Biochemist: The target is a DinB family protein from an Armatimonadota bacterium: MPMHADLEPHWLQAESLKADLLARVTSMPEDVRRTPPKSGEWSPLQVLSHLLVAERFVTGFASAKSDSKERRANPVVIGLLCRVLRAGIPLPAPEVMAPGLTPVSLETLAADWNQEREKLRNTLAQHSPDEPFGLHPIFGVVTTRQTAGMLAAHMVYHVKRFPKAAR

The starting minibinder is: SKKEEKALAAALLAKVIAKLYSYFLYTNLSKEEKKEKIAKVKKVLKEVEEEQKKYPDNEQIKSILRWGKIMLKKMEEDLAES

Here is the predicted structure of the unmutated complex.
């Protein structure tokens, strides 16, 4: 399904970076995939699990045109966020991963992520770039353009900070 | 205080995300597993609701609650289709 031209660069970047991360983890021994490089950091599979779940949340946002009382996200704040993410500047987010969850296999993650990307593509393609797309719990109501931009920036952030195999 | 409310909102969001994460990571939950995880999300959202009553003008807590209810609705729809 064709994506609006304004969204497509963000989408193609997100797809390219997904392929890159999957290739990197595929090249790792199984024990490396599951091992945090340092105490308090995420393992490669935990990073991929976080990315999959974050995208499932984005698909879940899209059932709303906003309730009439939700504030629109500030576009200056969203723009700054995306620049910070793309720069790889560390953000405090370690509490969003629940301790004790069993990570899924790379094979399961890859299959589930492919399916989720198809759902997300179709959902984004149903909306014009400037219309309200969904409700972000921190930033308020985000447009389709803002959502695609945040998706790509979030991918860039995690690629830049991705654990190296030799840790 | 405003600083204390920001910290509370961050903690509430983290709790909601943790319970949602445990549902949305797995593709093949049984009907019973779905029910258990939905009950846990409902319990956390009730906690968010009680905190919102203490801070009725806090926009962050309101947003967390509305977002959490949207995600809960999606979980319940998924269960009903199981």

Structural biologist: Every structure and change in binding discussed here is a computational prediction, not an observation.

Biochemist: What happens when the binder takes L20R, S22K, F24Y and Y26R?

Structural biologist: Its Leu20 and Phe24 rest against target Phe57, Ser22 grazes target Leu101, and Tyr26 meets target Thr102 and Val104. The predicted effect is strongly negative, with no reliable placement on the target. Putting charges into largely hydrophobic contacts is a plausible cause.

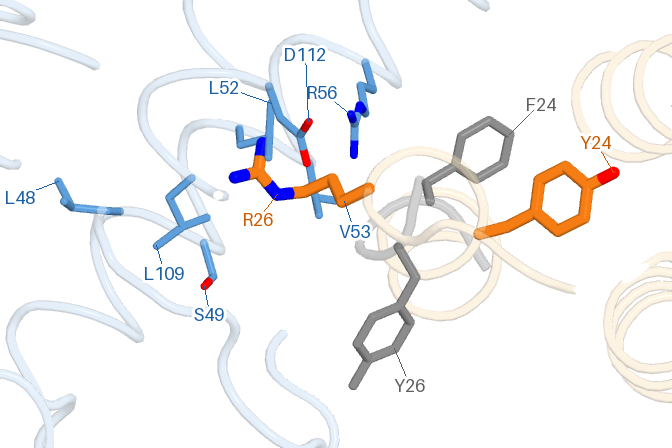
Y26R and F24Y overlaid on the earlier pose near target Val53 and Arg56, with old side chains gray, new ones orange and target residues blue. In every panel, a dashed line is a polar contact in that particular model; the description keeps to bonds found in a majority of the models.

Biochemist: And Y21F, F24V, L25I and M71F?

Structural biologist: Binder Tyr21 and Leu25 share target Ser49 and Val53, with Tyr21 also hydrogen-bonding to the target's His50 backbone. Binder Phe24 and Met71 contact target Phe57. This variant is predicted to bind far worse, and its position is uncertain. All the replacements are hydrophobic, so shape may matter as much as greasiness.

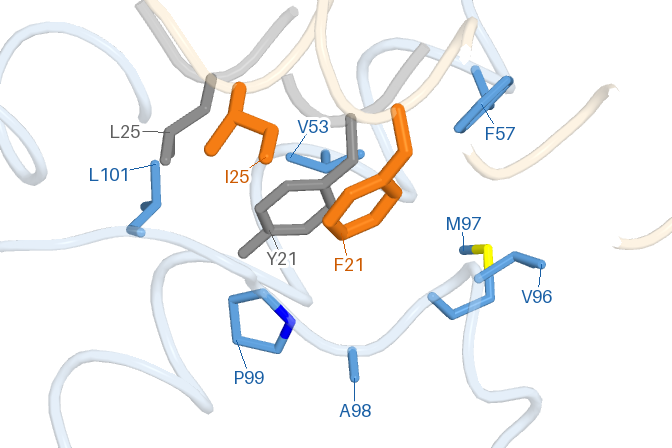
Y21F and L25I with target Val53, Phe57, Met97 and Leu101.

Biochemist: What about I17A, N28G, Q60D and W67R?

Structural biologist: Binder Ile17 touches target Val96, Asn28 has no regular partner, Gln60 hydrogen-bonds to the target's Pro137 backbone, and Trp67 lies against target Phe57, Phe61, Leu135 and Pro137. The predicted effect is heavily negative, and no dependable pose emerges. I suspect the arginine, a charge facing that nonpolar patch.

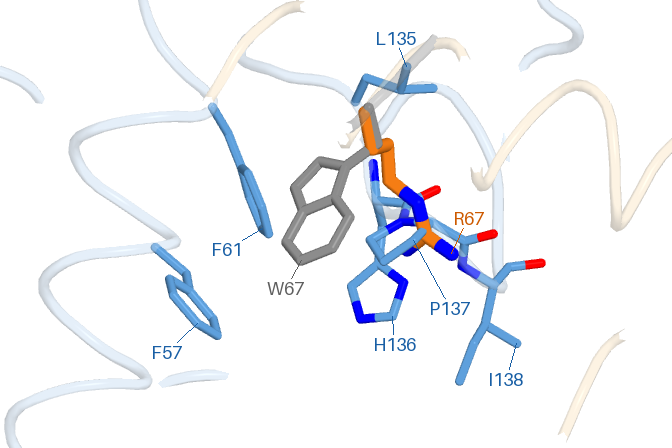
W67R overlaid on the earlier pose, with target Phe57, Phe61, Leu135 and Pro137.

Biochemist: How do T27S and M71L fare?

Structural biologist: Thr27, in a binder loop, hydrogen-bonds to target Asp112, while Met71, in helix 3, meets target Phe57 and Gly60. The pair is predicted to bind far better and becomes the current lead. Ser27 keeps the hydrogen bond, and binder Leu71 and Ile70 now reach target Phe61. Snugger hydrophobic packing could explain the gain, but neither mutation appears alone.

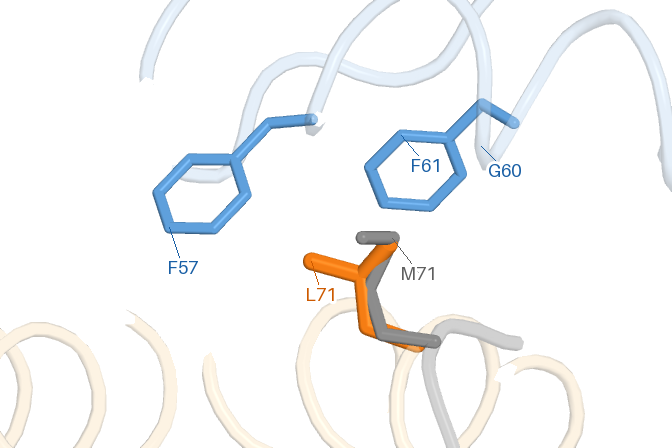
M71L with target Phe57, Gly60 and Phe61.

Biochemist: What do Y21E and W67F do to that lead?

Structural biologist: Binder Tyr21 sits against target Val53, Met97 and Leu101, and Trp67 covers the patch around target Phe61. The predicted effect is sharply negative, leaving the binding mode unresolved. Glutamate may be costly to bury, and phenylalanine may cover too little of tryptophan's footprint.

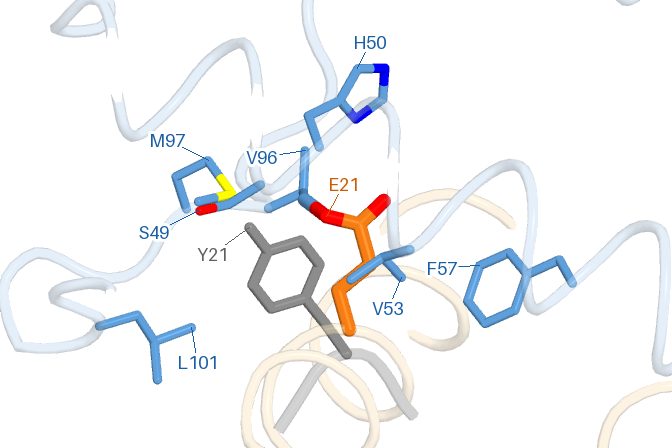
Y21E with target Ser49, Val53, Met97 and Leu101.

Biochemist: And F24Y with Q60E?

Structural biologist: Binder Phe24 lies against target Arg56 and Phe57, and Gln60 bonds to the target's Pro137 backbone. Binding is predicted to be much worse, with no trustworthy arrangement. Charged glutamate cannot donate a hydrogen bond as glutamine does, and tyrosine's hydroxyl may not fit.

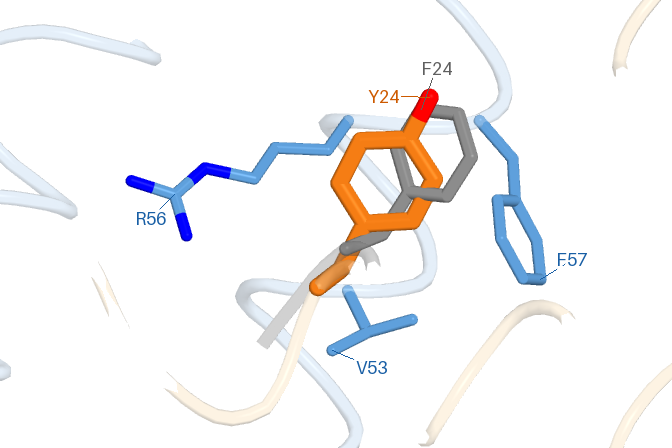
F24Y overlaid on the earlier pose, with target Val53, Arg56 and Phe57.

Biochemist: What comes of S63D and R66Y?

Structural biologist: Binder Ser63 hydrogen-bonds to the target's Pro137 backbone, and Arg66 touches target Glu70 and Leu135. The predicted effect is strongly negative. The binder adopts another pose, with Asp63 against target Val76 and Tyr66 lacking a consistent partner. Losing a hydrogen-bond donor and a positive charge near target Glu70 may undermine the original orientation.

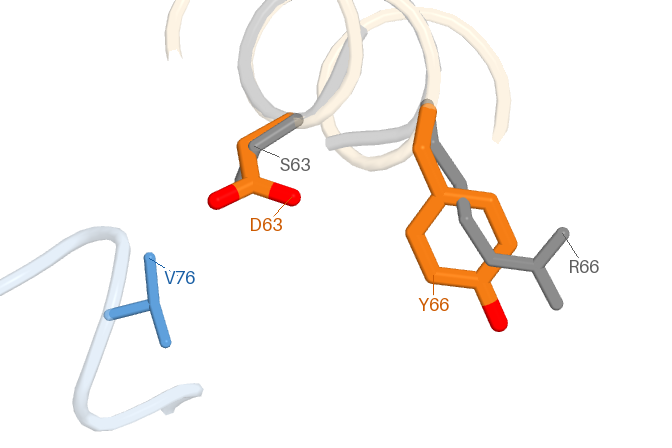
S63D and R66Y with target Val76, the old binder overlaid on the new pose.

Biochemist: How about I17M, Y21T, S63T and L71M?

Structural biologist: In the current lead, Ile17 touches target Pro94, Tyr21 spans target Val53 through to Leu101, Ser63 bonds to target Pro137, and Leu71 reaches target Phe61. This variant is predicted to bind better and becomes the current lead, keeping Ser27.

Binder Met17 meets target Val96, and Thr21 retains only target Val53. Binder Thr63 rests on target Pro137 and, like Gln60, now hydrogen-bonds to target Arg71. Those bonds may outweigh lost packing, including that on target Phe61, though no single mutation can be credited.

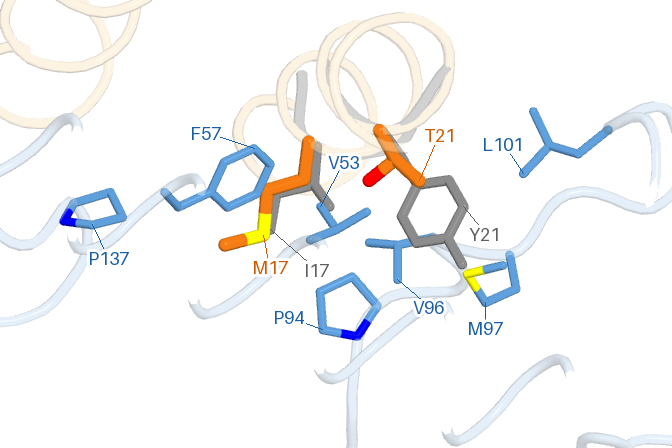
Y21T and I17M with target Val53, Pro94, Val96 and Met97.

Biochemist: What follows from L20F and T21A?

Structural biologist: Binder Leu20 contacts target Phe57, and Thr21 contacts target Val53. The predicted effect is substantially negative. Phe20 still meets target Phe57, but Ala21 only brushes its neighbors, and binder Gln60 loses its bond to target Arg71. Alanine may be too small, or the ring may nudge the binder aside.

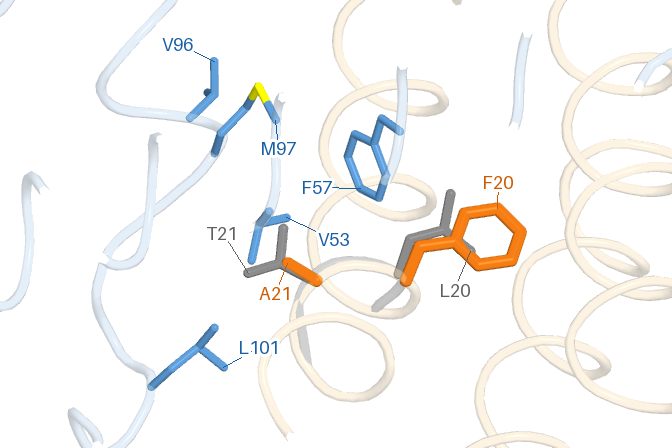
T21A and L20F with target Val53, Phe57 and Leu101.

Biochemist: And A14M, T21M, S27R and Q60G?

Structural biologist: Binder Ala14 skims target Pro94, Thr21 touches target Val53, Ser27 bonds to target Asp112, and Gln60 links target Arg71, Pro137 and Ile138. The variant is predicted to bind far worse and has no settled placement. Glycine removes the side chain making those links and tends to weaken helices, so it is one suspect.

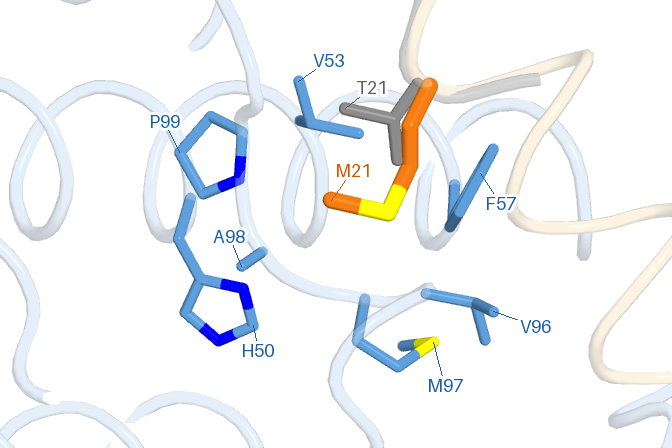
T21M with target His50, Val53, Phe57 and Met97.

Biochemist: What about M17L and L20Q?

Structural biologist: Binder Met17 leans on target Val96, and Leu20 on target Phe57. Here the predicted effect is strongly negative, without a credible pose. A polar amide probably suits that aromatic surface poorly, although Leu17 could contribute.

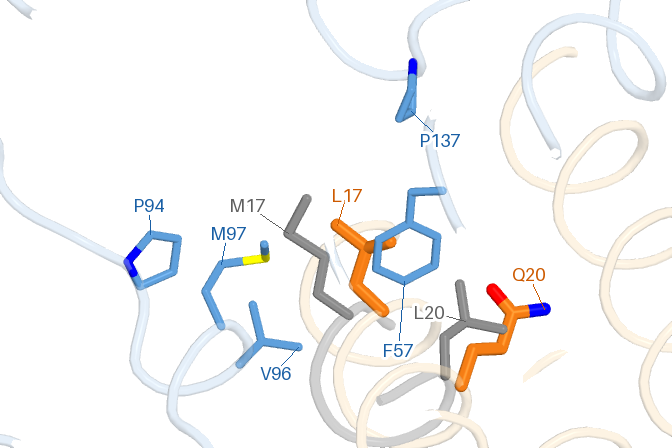
M17L and L20Q with target Phe57, Pro94 and Val96.

Biochemist: How does the binder respond to L13K, F24W, I64L and R66W?

Structural biologist: Its Leu13 covers target Pro137 and Ile138, Phe24 meets target Phe57, Ile64 grazes target Pro137, and Arg66 forms a salt bridge with target Glu70. It is predicted to bind much worse, and its position is unclear. Tryptophan cannot form that bridge, and lysine brings charge to a nonpolar contact; either could hurt.

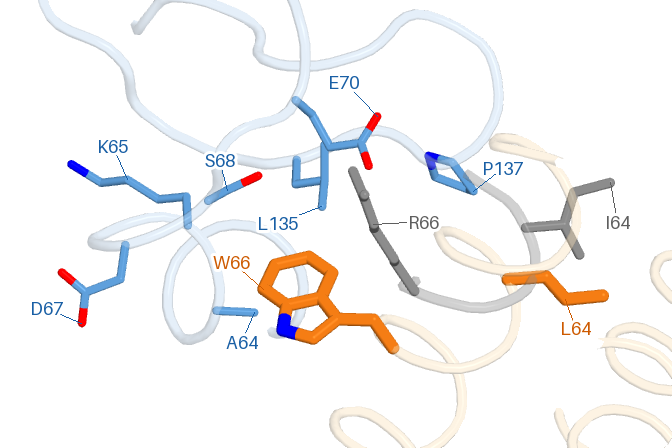
R66W and I64L with target Asp67, Glu70, Leu135 and Pro137.

Biochemist: And A14M, M17Q, S22G and E59S?

Structural biologist: Binder Met17 touches target Val96, while Ala14, Ser22 and Glu59 only skim target Pro94, Leu101 and Arg71, respectively. The predicted effect is about neutral, so the current lead stays. Met14 settles against target Pro94, Gln17 makes only glancing contacts, and binder Arg66 gains a salt bridge to target Asp67. Gains and losses may cancel, or these positions may matter little.

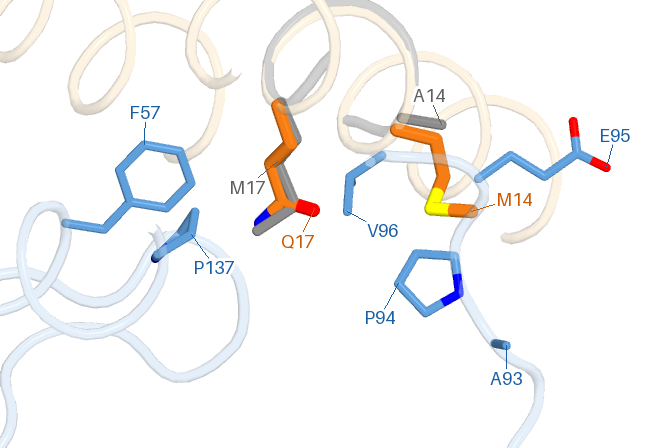
M17Q and A14M with target Pro94, Glu95 and Val96.

Biochemist: What happens with L13A and Q60D?

Structural biologist: Binder Leu13 and Gln60 both contact target Pro137 and Ile138, and Gln60 also bonds to target Arg71. Binding is predicted to be far worse. Asp60 makes a salt bridge with that arginine, but both positions let go of target Pro137 and Ile138. The new charge pair apparently cannot compensate.

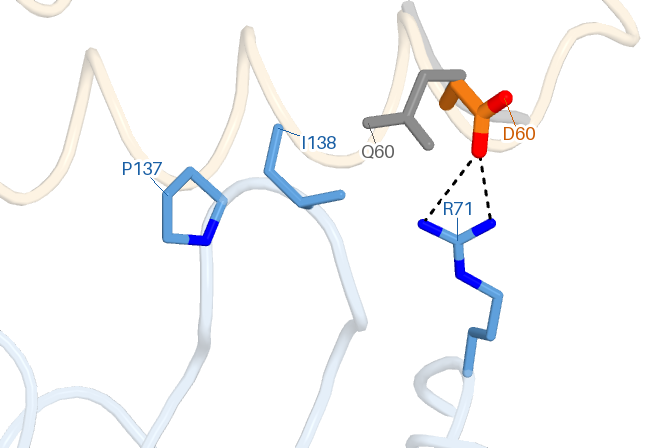
Q60D with target Arg71, Pro137 and Ile138.

Biochemist: And A18E, L20F, S27E and K74R?

Structural biologist: Binder Ala18 and Lys74 lightly touch target Val96 and Gly60, respectively, Leu20 meets target Phe57, and Ser27 bonds to target Asp112. The predicted effect is heavily negative. Glu27 forms a salt bridge with target Arg56 but sits close to the like-charged Asp112. Repulsion is plausible, though Phe20 again accompanies a loss despite keeping its contact.

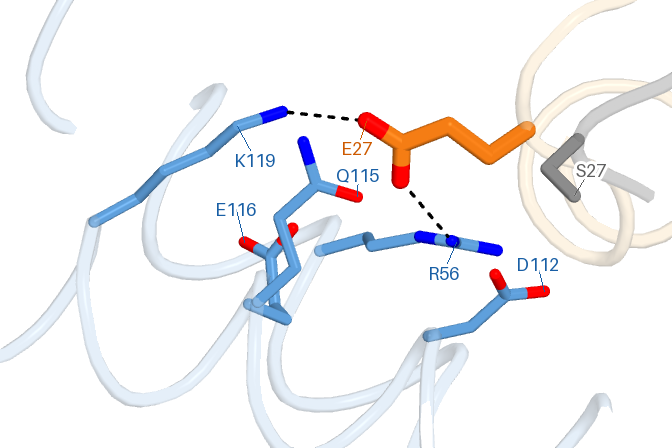
S27E with target Arg56, Asp112 and Glu116.

Biochemist: What about Y26E, T63D, R66A and K74E?

Structural biologist: Binder Tyr26 holds target Thr102 and Val104, Thr63 bonds to target Arg71, Arg66 pairs with target Glu70, and Lys74 brushes target Gly60. This variant is predicted to bind far worse, with no convincing pose. Losing the aromatic contact and salt bridge, while adding acids near target Glu70, may be responsible.

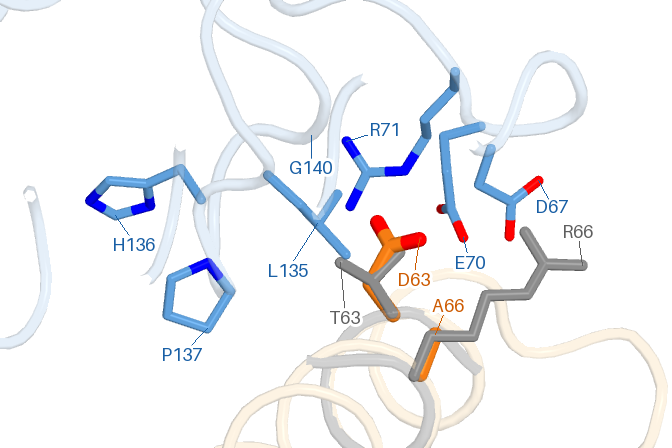
T63D and R66A overlaid on the earlier pose, with target Glu70, Arg71 and Pro137.

Biochemist: Which design comes out best overall?

Structural biologist: The current lead, carrying I17M, Y21T, T27S and S63T, has a confidently modelled interface and is predicted to bind far better than the start: SKKEEKALAAALLAKVMAKLTSYFLYSNLSKEEKKEKIAKVKKVLKEVEEEQKKYPDNEQIKTILRWGKIMLKKMEEDLAES

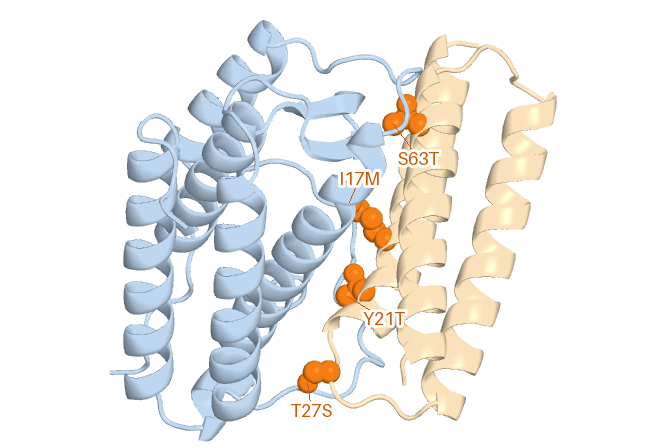
The final complex, with the target pale blue, the binder pale orange and side chains that differ from the start as orange spheres.

Biochemist: So what does this target want from a binder?

Structural biologist: The predictions favor a well-fitted hydrophobic center. Binder Leu20, Phe24, Trp67 and Met71 gather around target Phe57, with leucine also acceptable at 71. Binder Thr21 and Leu25 cover target Val53, Leu13 covers target Pro137 and Ile138, and Tyr26 holds target Thr102 and Val104.

Around that center, they favor a small hydroxyl at binder position 27 for target Asp112, neutral hydrogen-bonding Gln60 and Thr63 for target Arg71, and positive Arg66 for target Glu70. Binder positions 14, 17, 22 and 59 look more forgiving.

Because mutations come in groups, individual blame is tentative. Still, the predictions argue against charges in the hydrophobic contacts, resizing binder residues 20, 24 or 67, and acids at 27, 60 or 63, even when a new salt bridge forms.